Mutations in an antibody Fv against 5-carboxymethyl-2-hydroxymuconate Delta-isomerase

The target was 5-carboxymethyl-2-hydroxymuconate Delta-isomerase from an unclassified Streptomyces, possibly a single domain of it: MPHITIDYSADLDDAFDRRGFAAELHPLVARTISTSAAACKTRLRRVGETLVGEEAADTPLVHITVALMPGRTPEVRALLTESVLALLAEHLKPADGIRVETSVETREIDPSYRKS

The starting Fv, numbered sequentially along each chain, was: VH: QVQLQQSGPEDVKPGASVKISCKASGYSISPHFIDWNWVKQSPGKGLEWLAHIIFIGKEFYNPSLKSRATLTVDKSSSTVYLELRSLTSEDSSVYYCARSDWDDTLGGTEYWGQGTTVTVSS VL: DIVMTQTPSSLPVSLGDQASISCRSSQSLLGFNGYNYLEWYLQKPGQSPKLLIYKASNRYSGVPDRFSGSGSGTDFTLKISRVEAEDLGIYYCFQNSLTSATFGAGTKLELK

This is the structural model for those sequences.
């Protein structure tokens, strides 16, 4: 039952194909961790300000968290983060000279989780 | 439909390398993902999976290859390559490429090349 | 990694017989989505393998309905309800995951 959160810098409004990314993200997650695309839920969160390292940031960020139930191996979870990162790169088209910092992590959902 | 055409037969000496190509032609409804597989069949023997390259470009190999193989994909020409190095007589076989097109889940391997015969003899 | 044990190695039949081929995996092939990562193939002499069944029980397009796959987890079966001459050849089960894959040793379906 994956919950996916995408935090992205507002500067990427025109550079990040969010709808195209999401359309491929769910099948990718479903294949990689043996779940269903219908079970994936993605929230896009537009972030007005990002600060990177020791400078006030003009560096745009995209950070993705995939929260999933326990039971996948570390190898499968690593393949998932690598795959999502690779897919994300195909959907980012920043202006020349602009580097976007991207990262993906997984988190295991506590067994107390319930849904409606 | 998609058809896979492999490069022709190879006669080589022990210790040599070969590079087998597999080119897709025809049309498939836009799959979410395309995976490529290579399969070996020694004379009179069964099928042995060798390697695949999945949609993100990541490669997985049968340990029996002992790091002697490299897969590459040229997406612009829809061609996949298998390079085998340090060949021995045990590598004399028919090599098949196969392609899986699937849209949301792990699918079957529906497209197969005609096979490429590799003969390693001294 | 995963060992696939396929039985029998040879299956003599008469045309019209029911045939049954067994495949056992050393590990469960059942994913969290309820799919089993198991396929069945037929290879005729001098030909490439042809996909019959994917995800343990789904017939590939154009495969006659006399072919059926069943099973889950570690034990799988391919059945042919009425064997025809075109069904003769070698059948392989195949476990297929993103990180590895393994064929069974094959079952030769042949006339008595």

Nothing here was measured; every structure and every effect on binding is a prediction.

Light-chain Y37S had no predicted effect on binding. The CDR-L1 tyrosine had only grazed target R31 and S34, and serine made no lasting contact, while heavy-chain W102 picked up target P27. The ring was apparently contributing little. The starting design remained the running best.

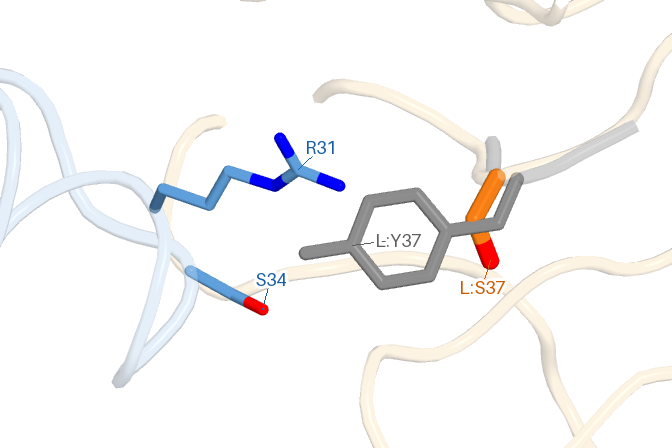
Light-chain Y37S near target R31 and S34, with the old side chain in gray, the new one in orange and target residues in blue. Dashes in these pictures mark polar contacts in a single prediction; some don't hold up in repeat predictions, and the text doesn't count them.

Introduced into the running best, heavy-chain F33L produced a predicted loss in binding. This CDR-H1 phenylalanine had packed against target P27 and L28, whereas leucine reached only P27, and heavy-chain H32 shifted from target P27 to E24. Leucine is hydrophobic too, but probably covered this helical surface less well than the flat ring. The mutation was dropped.

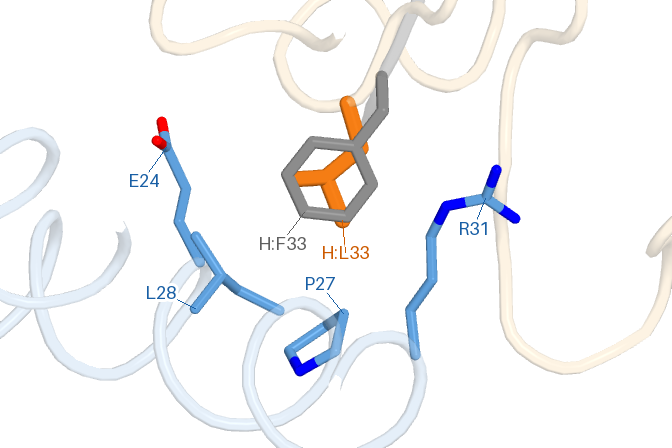
Heavy-chain F33L with target E24, P27, L28 and R31.

The computed effect of heavy-chain D103Y, judged against the running best, was an improvement. The CDR-H3 aspartate had made no steady contact, but tyrosine packed on target P27, displacing heavy-chain H32 as a partner. Neighboring heavy-chain D104 also gained packing on P27 and hydrogen bonds to the backbone of target R31 and A37. Aromatic rings sit well against proline, and this one may have settled the loop. The design became the running best.

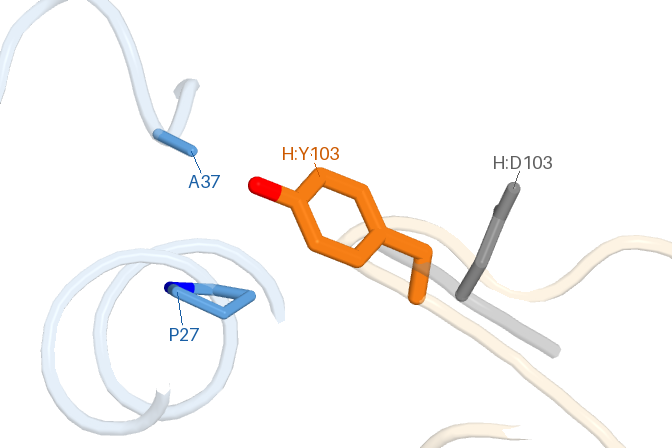
Heavy-chain D103Y with target P27 and A37.

With heavy-chain F33Y, predicted binding got worse. Phenylalanine now touched target E24, P27 and L28, and tyrosine kept only P27. Heavy-chain H32 gained contacts with target L87 and E90, but heavy-chain D104 let go of target P27 and R31. There seemed to be no comfortable place for the added hydroxyl, and phenylalanine stayed.

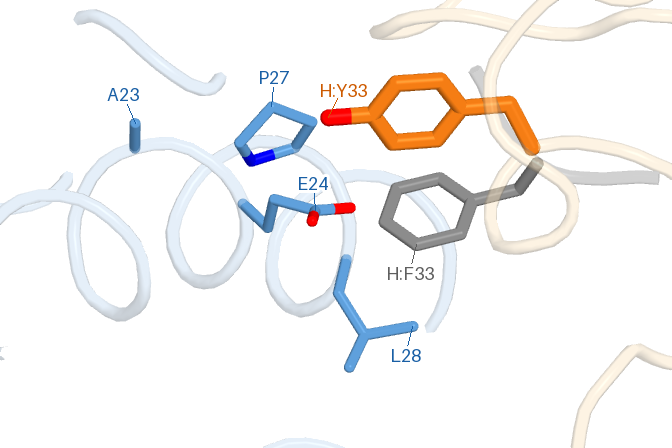
Heavy-chain F33Y with target A23, E24, P27 and L28.

After heavy-chain Y103R, the modelled binder held the target more loosely than the running best did. Arginine merely brushed target A23 and P27, where tyrosine had packed on the proline, and heavy-chain D104 lost its hold on target A37. With aspartate and arginine both inferior, the position appeared to want a ring rather than a charge. Tyrosine was retained.

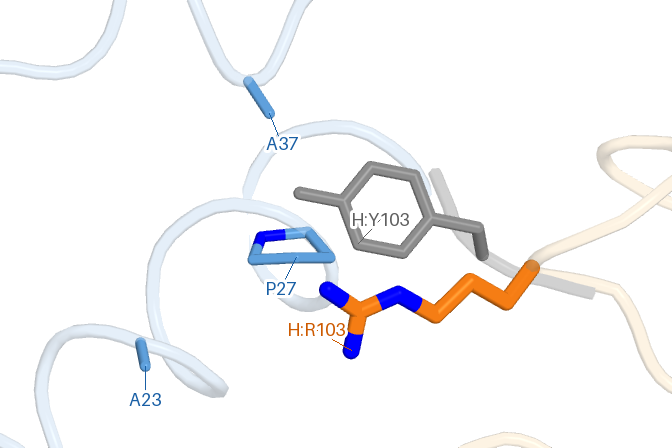
Heavy-chain Y103R with target A23, P27 and A37.

Following heavy-chain F33S, the binder was predicted to bind much more weakly. Serine kept none of the packing on target E24, P27 and L28, and heavy-chain D104 lost contacts with target P27, R31 and A37. A new hydrogen bond from heavy-chain H32 to target E90 did not compensate. Removing the ring probably left the adjacent CDR-H3 contacts unsupported, and the design was discarded.

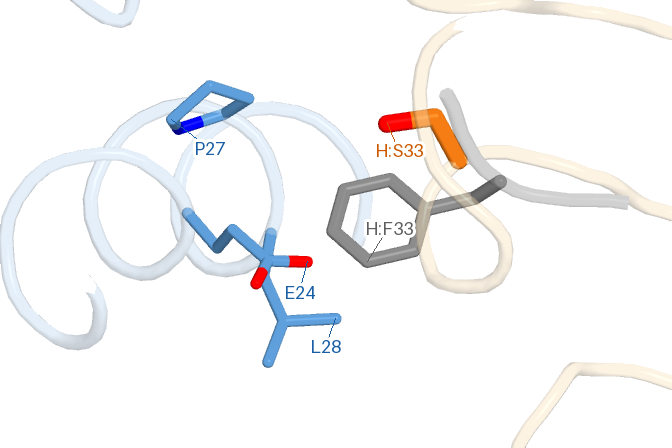
Heavy-chain F33S with target E24, P27 and L28.

Light-chain F32S greatly weakened predicted binding. The CDR-L1 phenylalanine had packed on target loop residues S34, G71 and R72. Serine kept the backbone hydrogen bond to S34 and added hydrogen bonds to S34 and R72, but the packing vanished, and CDR-H3 lost contacts with target P27 and L28. Polar contacts were apparently a poor substitute for a ring lying across these loops, so the running best stood.

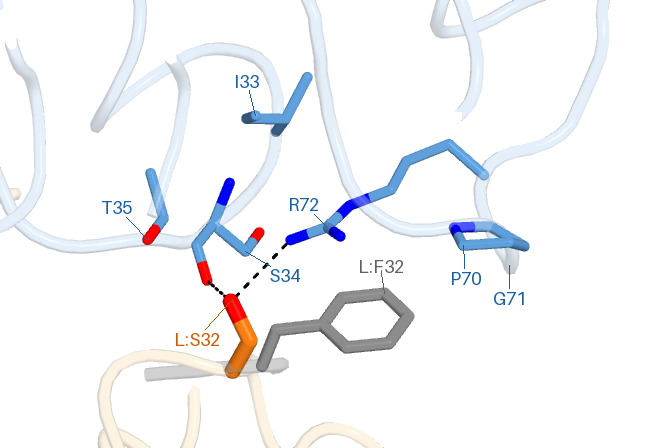
Light-chain F32S with target S34, G71, R72 and their neighbors.

Placed in the running best, light-chain N33S produced a large predicted loss in binding. Serine preserved the backbone pairing with target S34 and packing on T35, but lost asparagine's packing on S34 and its hydrogen bond to the T35 backbone. Heavy-chain Y103 and D104 also came off target P27. The longer amide may have helped position the whole Fv, and it was kept.

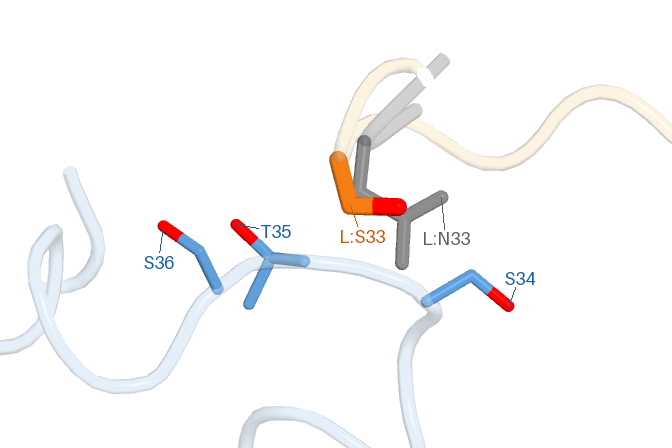
Light-chain N33S with target S34, T35 and S36.

The effect of heavy-chain K58N on predicted binding was an improvement over the running best. The CDR-H2 lysine had formed a salt bridge with target E82; asparagine instead packed on target L79 and hydrogen-bonded to S83. Heavy-chain S30, H32 and F55 gained contacts with target E24, E90 and R31, respectively. Heavy-chain I56 left target S83, and CDR-L1 gave up hydrogen bonds to the backbone of target S34 and T35. The shorter side chain perhaps let the heavy chain seat better, outweighing an exposed salt bridge. This design, carrying D103Y/K58N, became the running best.

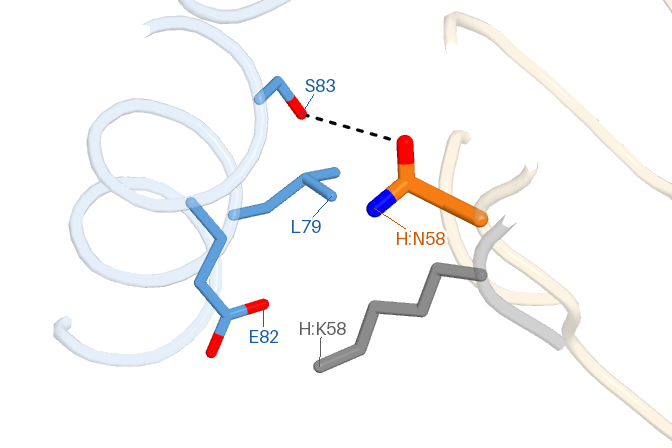
Heavy-chain K58N with target L79, E82 and S83.

When it came to heavy-chain F33Y in this new background, predicted binding got worse. Tyrosine retained target P27 but lost phenylalanine's contact with E24. Heavy-chain I56 regained target S83, while heavy-chain S30 and W102 lost target E24 and L28, respectively. The hydroxyl again seemed to disturb the fit and was not carried forward.

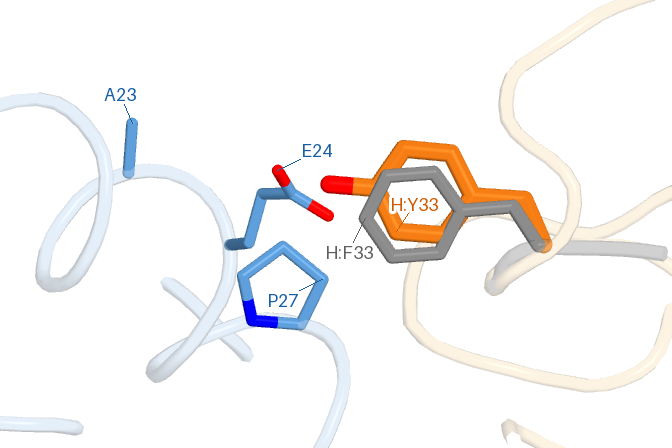
Heavy-chain F33Y with target A23, E24 and P27.

After heavy-chain D35E, the binder was expected to hold the target far more loosely than the running best. Both acids at this CDR-H1 position formed a salt bridge with target R31. With glutamate, however, heavy-chain Y103 lost target A37 and D104 lost target P27 and R31, although CDR-L1 recovered its hydrogen bonds. Charge alone was not enough; the extra methylene probably altered the spacing around the arginine. Aspartate stayed.

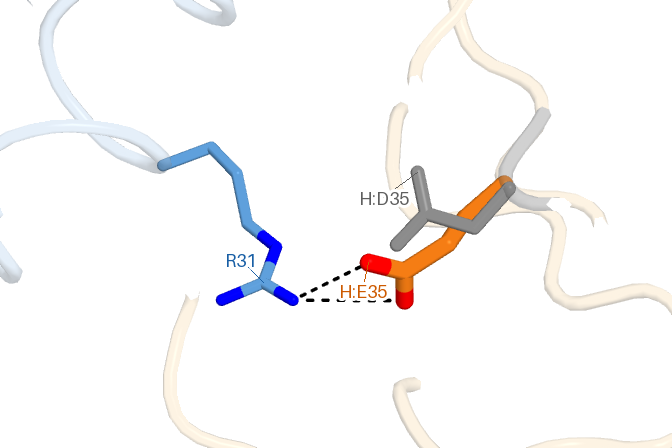
Heavy-chain D35E with target R31.

Following light-chain L98I, the modelled binder bound more weakly. The CDR-L3 leucine had packed on target R31, T32 and L79. Isoleucine missed R31, and heavy-chain W102 lost target L28. Since the side chains are isomers, branching closer to the backbone was the likely problem, and leucine was retained.

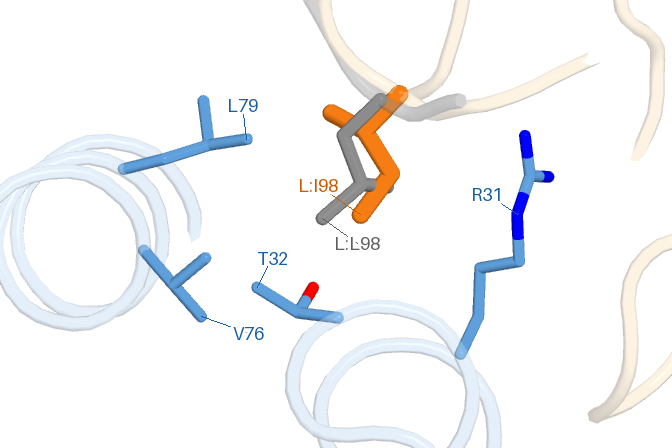
Light-chain L98I with target R31, T32, V76 and L79.

Heavy-chain H32S sharply weakened predicted binding. The CDR-H1 histidine had hydrogen-bonded to target E24 and E90 and packed on E90, whereas serine held neither. Heavy-chain S30 also lost target E24, and heavy-chain F55 lost target R31 and T32, despite gains by CDR-L1 and heavy-chain I56. Serine was presumably too short to bridge the glutamates, and the mutation was dropped.

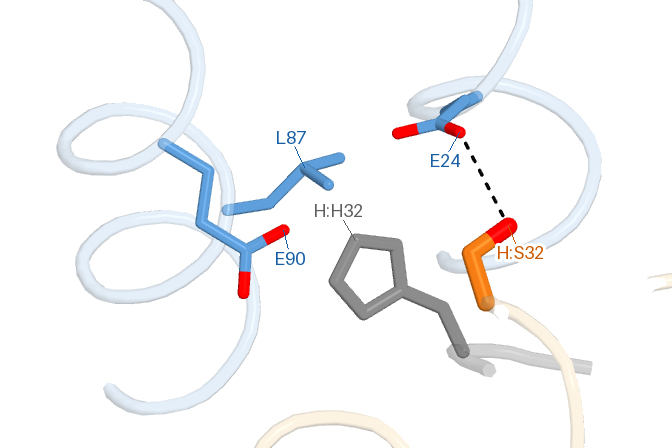
Heavy-chain H32S with target E24, L87 and E90.

Introduced into the running best, heavy-chain I56Y produced a large loss in computed binding. The CDR-H2 isoleucine had packed on target A86 and L87. The tyrosine design could not be placed on the target with confidence, so crowding by the larger ring was only a guess. Isoleucine stayed.

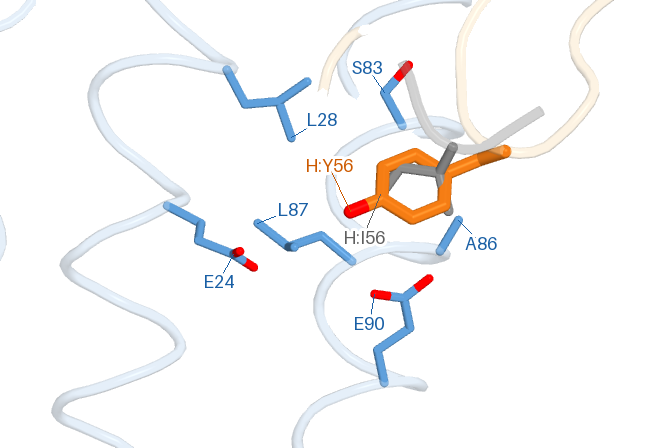
Heavy-chain I56Y with target L28, S83, A86, L87 and nearby residues.

The predicted effect of heavy-chain G57V, judged against the running best, was a large reduction. Glycine had made no steady contact, and valine packed on target A86. Other heavy-chain contacts appeared with target L79, S83 and A86, but heavy-chain I56 lost A86 and L87, and heavy-chain H32 lost its hydrogen bond to target E24. Glycine may have allowed a CDR-H2 turn that valine could not adopt, and it was kept.

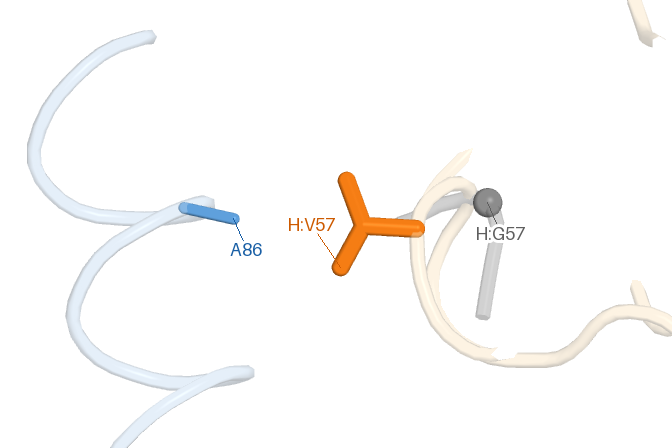
Heavy-chain G57V with target A86.

With heavy-chain D35L, predicted binding got much worse. Leucine lost the salt bridge to target R31 and made no stable contact of its own. The Fv shifted on the target, and heavy-chain S30 lost target E24 while F55 lost target R31 and T32. Together with glutamate, this suggested that both aspartate's charge and its length mattered. The mutation was discarded.

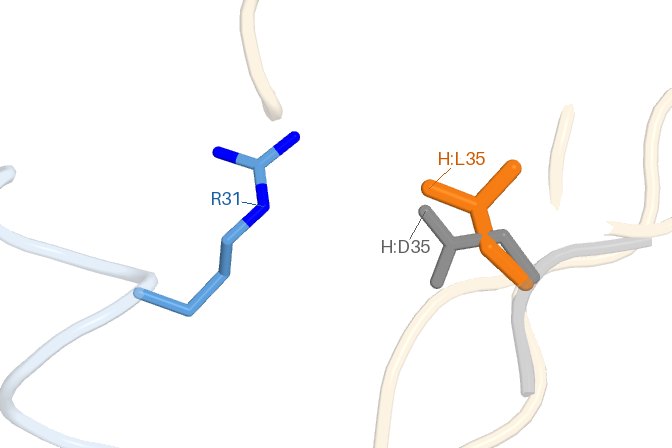
Heavy-chain D35L with target R31.

The best design overall carried heavy-chain D103Y/K58N and was predicted to bind far better than the start, with moderate confidence in its modelled interface. Its sequence was: VH: QVQLQQSGPEDVKPGASVKISCKASGYSISPHFIDWNWVKQSPGKGLEWLAHIIFIGNEFYNPSLKSRATLTVDKSSSTVYLELRSLTSEDSSVYYCARSDWYDTLGGTEYWGQGTTVTVSS VL: DIVMTQTPSSLPVSLGDQASISCRSSQSLLGFNGYNYLEWYLQKPGQSPKLLIYKASNRYSGVPDRFSGSGSGTDFTLKISRVEAEDLGIYYCFQNSLTSATFGAGTKLELK

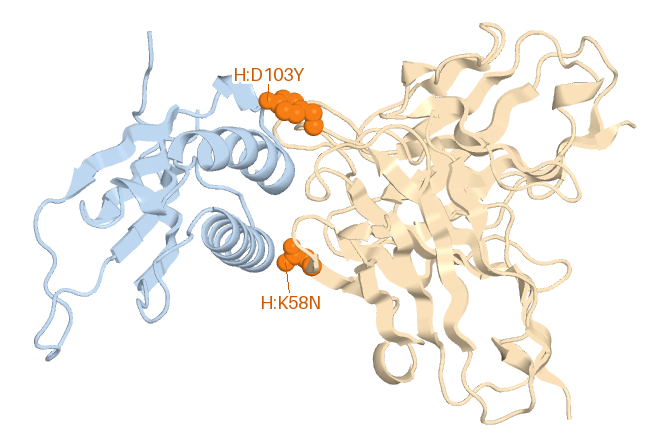
The final complex, with the target in pale blue, the binder in pale orange and side chains that differ from the start as orange spheres.

The predictions favored aromatic cover over the target helix around P27, with phenylalanine at heavy-chain 33 and tyrosine at heavy-chain 103. Target R31 was best served by a short acid, heavy-chain D35, with heavy-chain F55 and W102 and light-chain L98 packed around it. Heavy-chain H32 linked target E24 and E90. Along the target helix from L79 to L87, the models preferred isoleucine, glycine and asparagine at heavy-chain 56, 57 and 58. The target loops around S34 and G71 called for the ring of light-chain F32 and the amide of light-chain N33, while light-chain Y37 appeared dispensable.

The changes to avoid, on these predictions, were trimming those contact residues to serine, placing a charge at heavy-chain 103, adding bulk at heavy-chain 56 or 57, and assuming that close relatives would do at heavy-chain 33 and 35 or light-chain 98. A new hydrogen bond or packing contact was no guarantee of a gain when established contacts were lost with it.